# Nanobody variants against a helix-turn-helix transcriptional regulator

The target is a helix-turn-helix transcriptional regulator from Enterobacteriaceae.

Target sequence: MILDAQVNNDELLDRICQVYGFTQKIQLARHFNIAASSLQNRYTRGTVSYDFAVQCALETGASLLWLLTGQGSQYDSKPSPT

Starting nanobody, numbered sequentially along the chain: QWQLVESGGGLVQAGGSLRLSCTASGFSIGTYYVGWYRQTAGNEREWVAFIDTGGNTRYADSVKGRFTISRDNAKNTVYLQMNSLKPEDTAVYYCAAARIYRDGGILYIENYWGQGTPVTVSS

A model of the two together, with the target as the first chain:
């Protein structure tokens, strides 16, 4: 549970790039299969890219809390049954 | 009570096919992003495939062209169709579902994992 006002989209997108090892914005746009202009709009509008966060966490095991806020461990502990 | 349950694993010869199922109970899987993962003894869990709520899919390079992820919301189930199986596909396969949603000024993070279904591919 996270207060919405605490999520900075620029920082979220930077942490996503960090997890994937991307150094250029075009890599991020290509990974998420969107136009470069659409990615630029996400940066300029500041609307939080929750869709990217969820996909990144599922693809890499990165912590959603860390992606959204920078708090806690960058990666979740190994999932266990139940 | 919510849960995810994988099924459909088993023993299969190389070149064969299996379809794994990931069925949710207690919640509707159609509003969740779903991934399939696999794990061999002594190794970390490896991401295999992903499907978003709009049906867009992505695959790890090692399974592209052989595996297909799909969803059937009427059955509350996500599938992994595994074709042209190789011995290196032998693993325990897990599904996971994740969602972020907003209620007022608060974001909720949901993340659920299944128990795993073993797949063995013999040469």
């Amino acid at each position: 549970m996270i207060l919405d006002a605490q999520v900075n989209n620029d920082e979220l997108l930077d942490r996503i790039c960090q997890v994937y090892g991307f150094t250029q914005k075009i890599q991020l746009a290509r990974h998420f299969n969107i136009a470069a202009s659409s990615l630029q709009n996400r940066y300029t509008r500041g609307t939080v890219s929750y869709d990217f966060a969820v996909q990144c966490a599922l693809e890499t095991g990165a912590s959603l809390l860390w992606l959204l806020t920078g708090q806690g461990s960058q990666y979740d502990s190994k999932p266990s049954p139940t | 009570q919510w849960q995810l349950v994988e099924s459909g694993g088993g023993l299969v010869q190389a070149g064969g096919s299996l379809r794994l199922s990931c069925t949710a109970s207690g919640f509707s899987i159609g509003t969740y992003y779903v991934g399939w993962y696999r794990q061999t003894a002594g190794n970390e869990r490896e991401w295999v495939a992903f499907i978003d709520t709009g049906g867009n899919t992505r695959y790890a390079d090692s399974v592209k062209g052989r595996f297909t992820i799909s969803r059937d919301n009427a059955k509350n189930t996500v599938y992994l169709q595994m074709n042209s199986l190789k011995p290196e596909d032998t693993a325990v396969y897990y599904c996971a579902a994740a969602r972020i949603y907003r209620d007022g000024g608060i974001l909720y993070i949901e993340n659920y994992w299944g128990q795993g279904t073993p797949v063995t591919v013999s040469s």

All structures and binding effects here come from computation, not measurement.

## Contacts around the target's Val54, Leu58 and Glu59

The first candidate makes the replacement Arg58→Ser in CDR2 of the starting nanobody, which serves as the baseline. The arginine hydrogen-bonds to the target's His31 and forms a salt bridge with its Glu59. Given this replacement, the model would expect essentially unaltered binding, so the baseline stays. Serine gives up His31 but hydrogen-bonds to Glu59, which may be enough here.

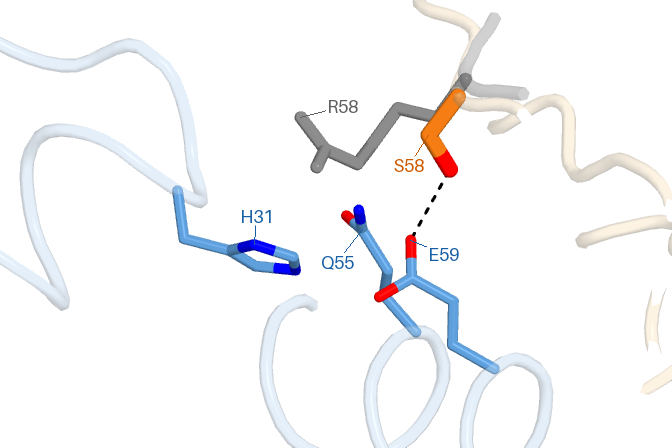
Arg58→Ser, with the old side chain gray, the new one orange and the target's His31, Gln55 and Glu59 blue. Only one of the repeated predictions is pictured each time, with dashes for its possible hydrogen bonds; the text goes by what most predictions agree on, which may be fewer bonds.

Tyr33→Phe removes the hydroxyl from a CDR1 ring resting against the target's Asp51 and Val54. In the prediction, this variant looks like neither a better nor a worse binder than the baseline, and it is not kept. Phenylalanine retains both contacts and adds the target's Gln55, so the hydroxyl seems dispensable.

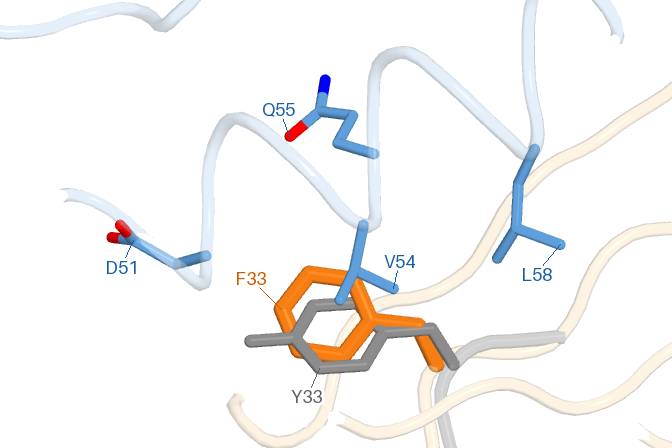
Tyr33→Phe beside the target's Asp51, Val54, Gln55 and Leu58.

Ala98→Ile enlarges a CDR3 residue that touches the target's Leu58. The nanobody ends up with about the same predicted binding as before, and alanine stays. Isoleucine also reaches the target's Val54, but the binder's Ile100 loses the target's Leu68, so gain and loss may cancel.

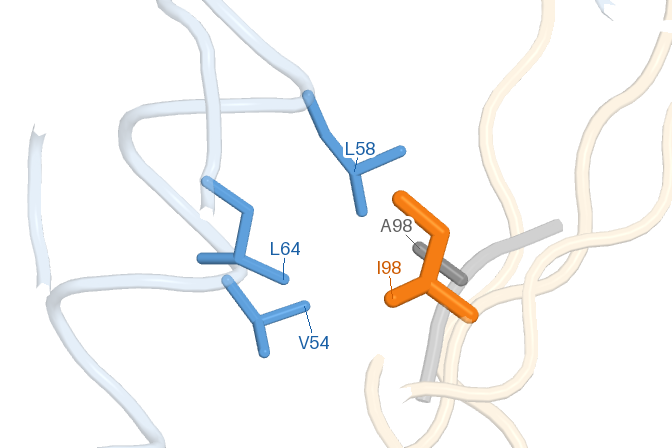
Ala98→Ile with the target's Val54, Leu58 and Leu64.

## CDR3, the N-terminal strand and the hydrophobic patch

Ile106→Arg puts a charge where the binder lies against the target's Met1. The model would expect binding to be much the same, leaving the baseline as it is. Arginine contacts the target's Ile2 and forms a salt bridge with its Asp4, an attraction that may only repay the cost of shedding water.

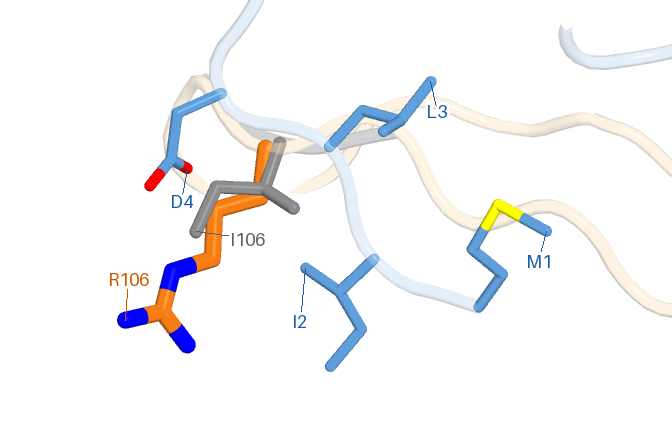
Ile106→Arg along the target's Met1, Ile2, Leu3 and Asp4.

The next candidate combines Ile106→Arg with Ile100→Val. The binder's Ile100 sits in a hydrophobic patch formed by the target's helical residues Tyr50, Val54, Leu64 and Leu68. This variant looks like a better binder in the model, and both replacements enter the baseline. Valine keeps the same partners, and Arg106 touches the target's Ile2 without the salt bridge. The binder's Leu107 now reaches the target's Leu68, its Arg102 hydrogen-bonds to the target's Ala5 backbone, and its Glu44 pairs with the target's Lys78. Since Ile106→Arg alone changes little, the smaller valine probably helps the loop settle, though the two may cooperate.

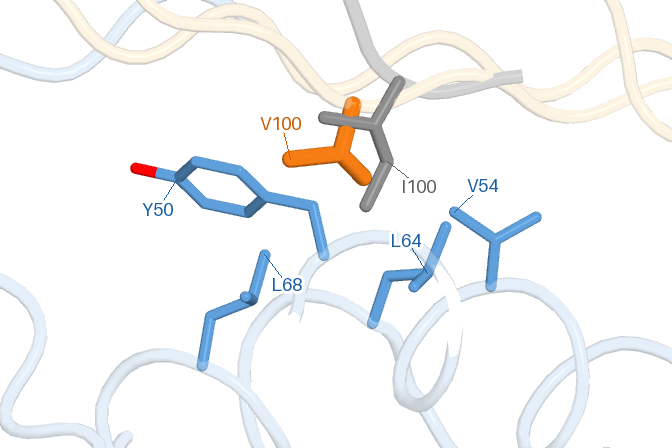
Ile100→Val among the target's Tyr50, Val54, Leu64 and Leu68.

Val100→Tyr puts an aromatic ring where valine meets that patch. The nanobody is predicted to end up binding far worse, and valine stays. Tyrosine touches only the target's Tyr50, and the binder's Ile109 loses its backbone hydrogen bond to the target's Met1. The ring is probably too large, disturbing the loop around it.

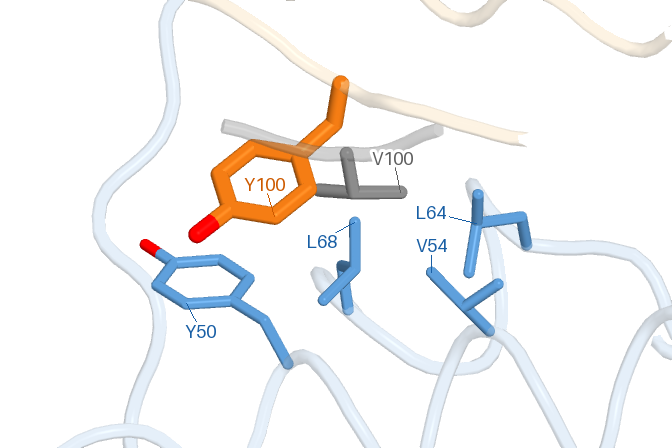
Val100→Tyr with the target's Tyr50, Val54, Leu64 and Leu68.

Asn111→Leu changes a CDR3 residue with no lasting hold on the target. Given leucine, the model would expect improved binding, and this candidate becomes the baseline. The new side chain only grazes the target's Asp76, so the contacts do not explain the gain.

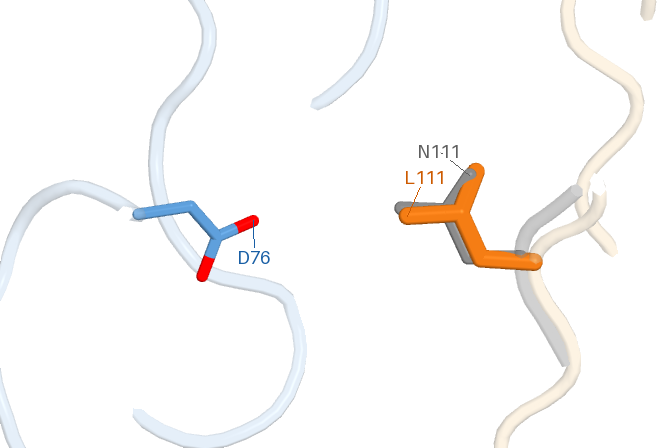
Asn111→Leu near the target's Asp76.

Val100→Pro and Gly105→Lys come together, the valine sitting in the hydrophobic patch and the glycine just brushing the target's Asp4. The modelled variant looks like a much worse binder than the baseline and is dropped. Proline loses the target's Leu64 and Leu68, lysine finds no stable partner, and the binder's Arg102 releases the target's Ala5. Either replacement could distort the loop, since proline restricts the backbone and glycine permits unusual turns.

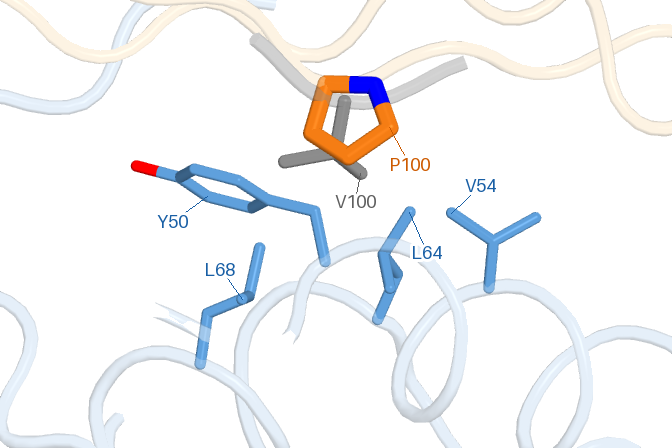
Val100→Pro with the target's Tyr50, Val54, Leu64 and Leu68.

Val100→Gln offers the same patch a longer, polar side chain. Predicted binding ends up far worse, and the baseline stands. The model cannot place this nanobody reliably, so there are no contacts to interpret, although burying an amide among hydrophobic residues is plausibly costly.

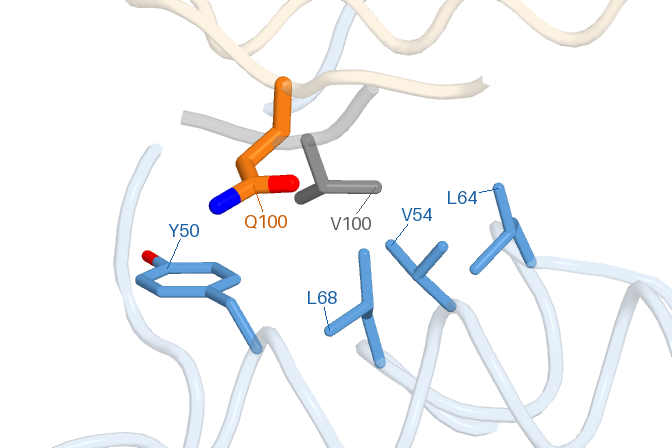
Val100→Gln with the target's Tyr50, Val54, Leu64 and Leu68.

## CDR2 and the target's Gln55 and Glu59

Arg58→Tyr replaces the binder residue that bonds to the target's His31 backbone and pairs with its Glu59. With tyrosine, the model would expect diminished binding, so arginine remains. The ring merely skims the target's Gln55. As serine is tolerated and still bonds to Glu59, losing that polar link is the likelier cause than losing the charge itself.

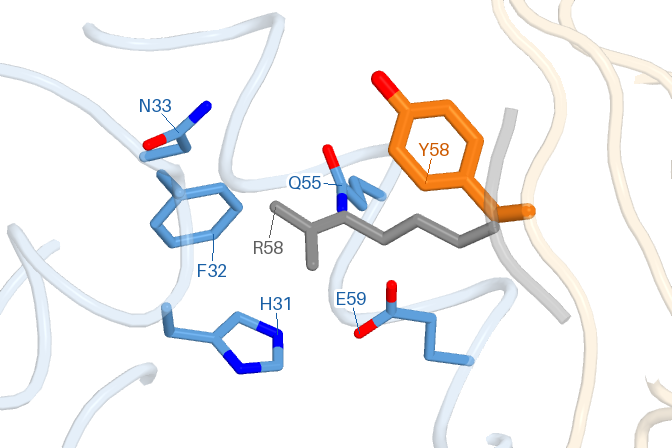
Arg58→Tyr near the target's His31, Phe32, Asn33, Gln55 and Glu59.

Phe50→Tyr is paired with Ala98→Ile. The binder's Phe50 lies against the target's Gln55 and Leu58, and its Ala98 shares the latter. This variant looks like a worse binder in the prediction and is set aside. Yet the tyrosine hydrogen-bonds to the target's Gln55 and Glu59, and the isoleucine adds the target's Val54 and Leu64, while the binder's Ile109 loses the target's Leu65. Ala98→Ile alone is neutral, which points to the hydroxyl or to crowding by the pair. Extra hydrogen bonds need not improve predicted affinity.

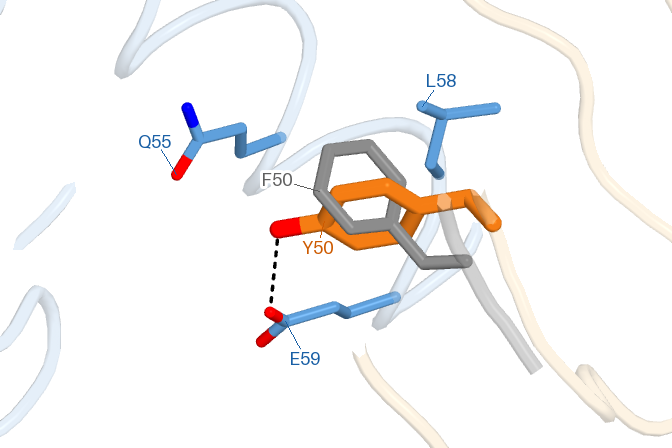
The binder's Phe50→Tyr against the target's Gln55, Leu58 and Glu59.

## CDR3 along the target's N-terminus and helices

Tyr108→Phe alters a ring that leans on the target's Ile2. In the model, the nanobody ends up binding about as well as before, and tyrosine is retained. Phenylalanine makes the same contact, suggesting that the hydroxyl adds little.

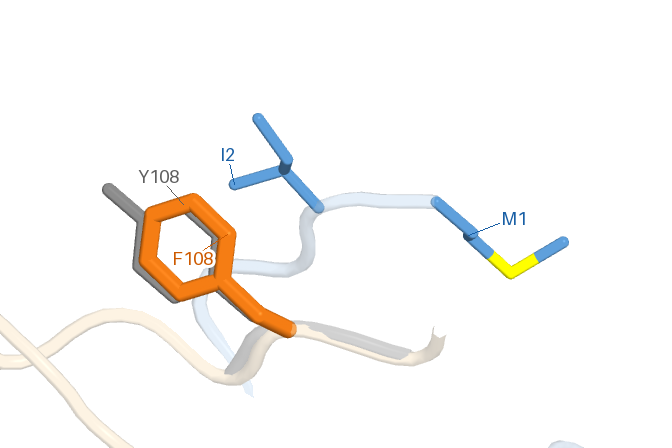
Tyr108→Phe beside the target's Met1 and Ile2.

Arg102→Trp exchanges the side chain that hydrogen-bonds to the target's Ala5 backbone. Given tryptophan, the model would expect greatly diminished binding, and the candidate is discarded. The ring rests on Ala5 without that bond. This target loop probably suits a long, flexible hydrogen-bond donor better than a rigid aromatic group.

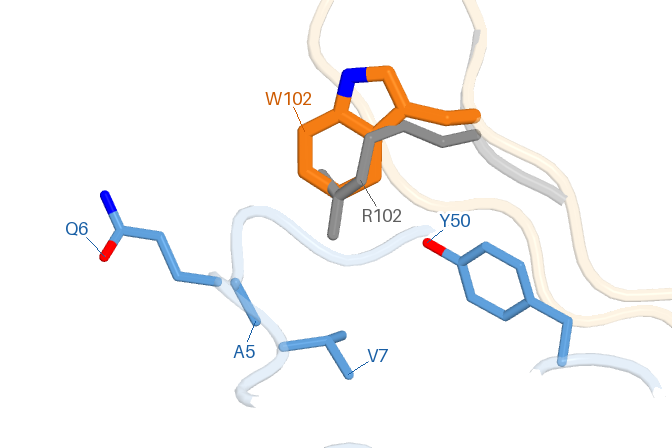
Arg102→Trp with the target's Ala5, Gln6, Val7 and Tyr50.

Val100→Trp brings the largest side chain to valine's place against the target's Tyr50, Val54, Leu64 and Leu68. As computed, the variant looks like a far worse binder, so valine stays. Tryptophan touches the target's Tyr50, Asp51 and Val54 but neither leucine, and the binder's Arg102, Leu107 and Ile109 all lose contacts. As with tyrosine, bulk seems to pry the loop away.

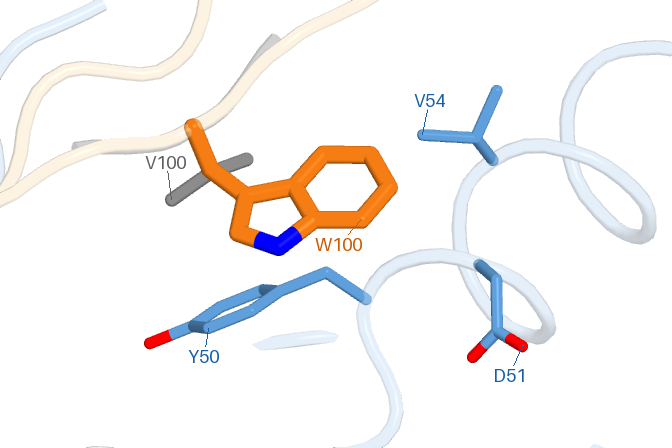
Val100→Trp with the target's Tyr50, Asp51 and Val54, the old binder overlaid on the new pose.

Ile109→Gly removes a side chain spanning the target's Met1, Leu64, Leu65 and Leu68, from a residue that also bonds backbone to backbone with Met1. The nanobody ends up with far weaker predicted binding, and isoleucine is kept. Glycine hardly reaches Leu64, the pose shifts, and the binder's Val100 and Arg106 lose the target's Val54 and Ile2, respectively. Isoleucine appears to anchor CDR3 to both the strand and the helices.

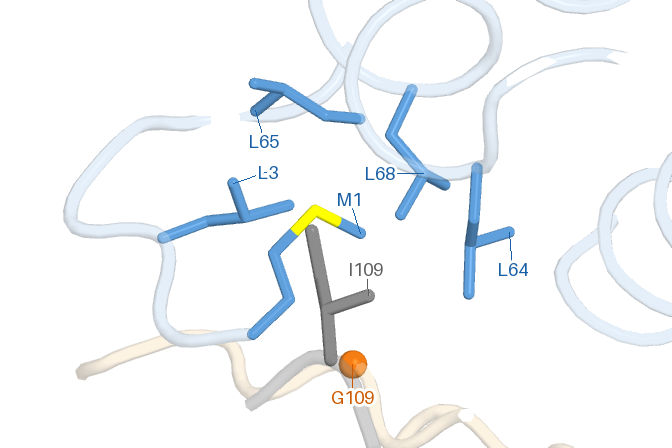
Ile109→Gly with the target's Met1, Leu3, Leu64, Leu65 and Leu68.

Tyr32→Phe, at a CDR1 position with no consistent target contact, accompanies Val100→Ile, which restores the starting residue in the hydrophobic patch. The model would expect diminished binding from the pair, and neither is adopted. Phenylalanine also stays clear of the target, and isoleucine keeps valine's partners, but the binder's Arg102 loses the target's Ala5 and its Ile109 loses the target's Leu65. This fits a preference for valine, although Tyr32→Phe may contribute.

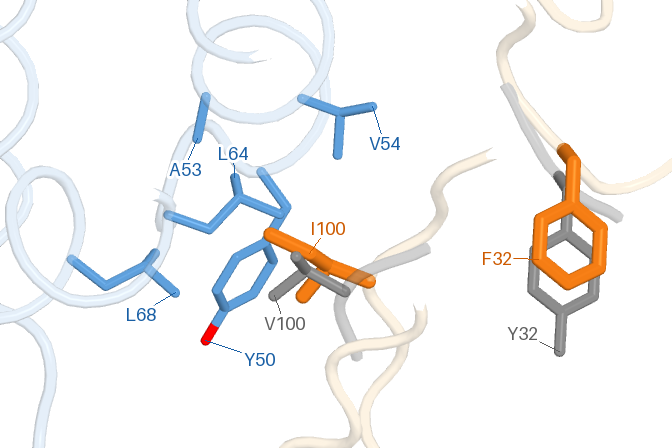
Val100→Ile and Tyr32→Phe with the target's Tyr50, Ala53, Val54, Leu64 and Leu68.

## CDR1 against the target's Asp51 to Leu58

Tyr33→Met puts a flexible chain in place of the ring on the target's Asp51 and Val54. In the model this variant looks like a better binder, and it becomes the baseline. Methionine keeps both contacts and adds the target's Gln55, while the binder's Arg58 settles against the target's His31. Phenylalanine reaches Gln55 too, without benefit on the starting baseline, so the gain may come from methionine adapting more closely to the helix.

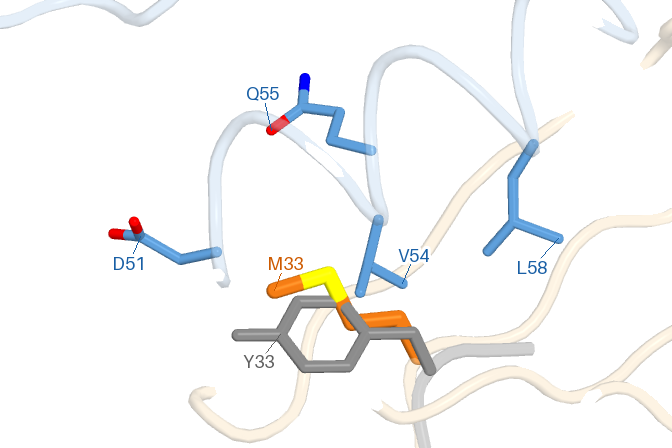
Tyr33→Met beside the target's Asp51, Val54, Gln55 and Leu58.

Val34→Tyr and Gly35→Leu enlarge neighbouring residues that only brush the target's Leu58. The nanobody is predicted to end up binding worse, and the baseline is unchanged. The new leucine presses on Leu58 while the new tyrosine scarcely meets it. In the binder's framework, Tyr37 loses its packing and hydrogen bond with the target's Leu58, and Trp47 loses the target's Glu59. Added bulk probably displaces these contacts, though neither replacement is tested alone.

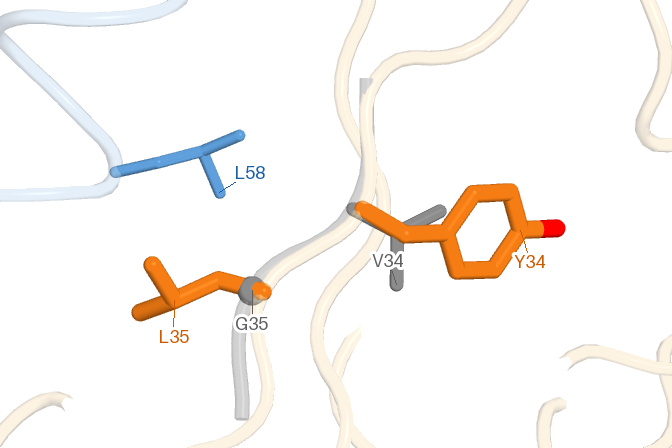
Gly35→Leu and Val34→Tyr near the target's Leu58.

## The whole interface

The best design carries Tyr33→Met, Ile100→Val, Ile106→Arg and Asn111→Leu. It is predicted to bind far better than the starting nanobody, with a confidently modelled interface.

Final sequence: QWQLVESGGGLVQAGGSLRLSCTASGFSIGTYMVGWYRQTAGNEREWVAFIDTGGNTRYADSVKGRFTISRDNAKNTVYLQMNSLKPEDTAVYYCAAARVYRDGGRLYIELYWGQGTPVTVSS

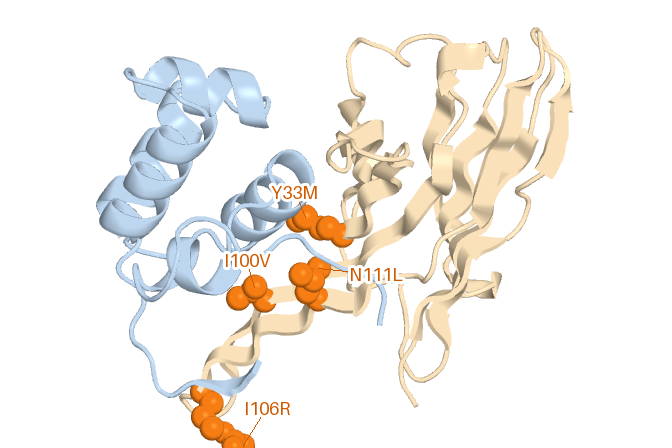
The final complex, with the target pale blue, the binder pale orange and side chains that differ from the start as orange spheres.

The predictions favor a CDR3 that pairs with the target's N-terminal strand, through the backbones of the binder's Leu107 and Ile109, while covering the adjacent hydrophobic patch. On the binder, position 100 does best with compact, nonpolar valine, 109 with a substantial hydrophobic side chain, and 102 with arginine reaching the target's Ala5 backbone and Tyr50. Leucine is favored at 111 for unclear reasons, while 98, 106 and 108 tolerate the single replacements tried.

Along the target's helix from Asp51 to Glu59, the predictions favor a binder with methionine at 33, phenylalanine at 50 and a polar partner for the target's Glu59 at 58, with its framework Tyr37 and Trp47 contacts intact. They disfavor bulky or polar residues at binder position 100, glycine at 109, tryptophan at 102 and tyrosine at 58. They also weigh against combining proline at 100 with lysine at 105, or enlarging 34 and 35, or 50 and 98, together.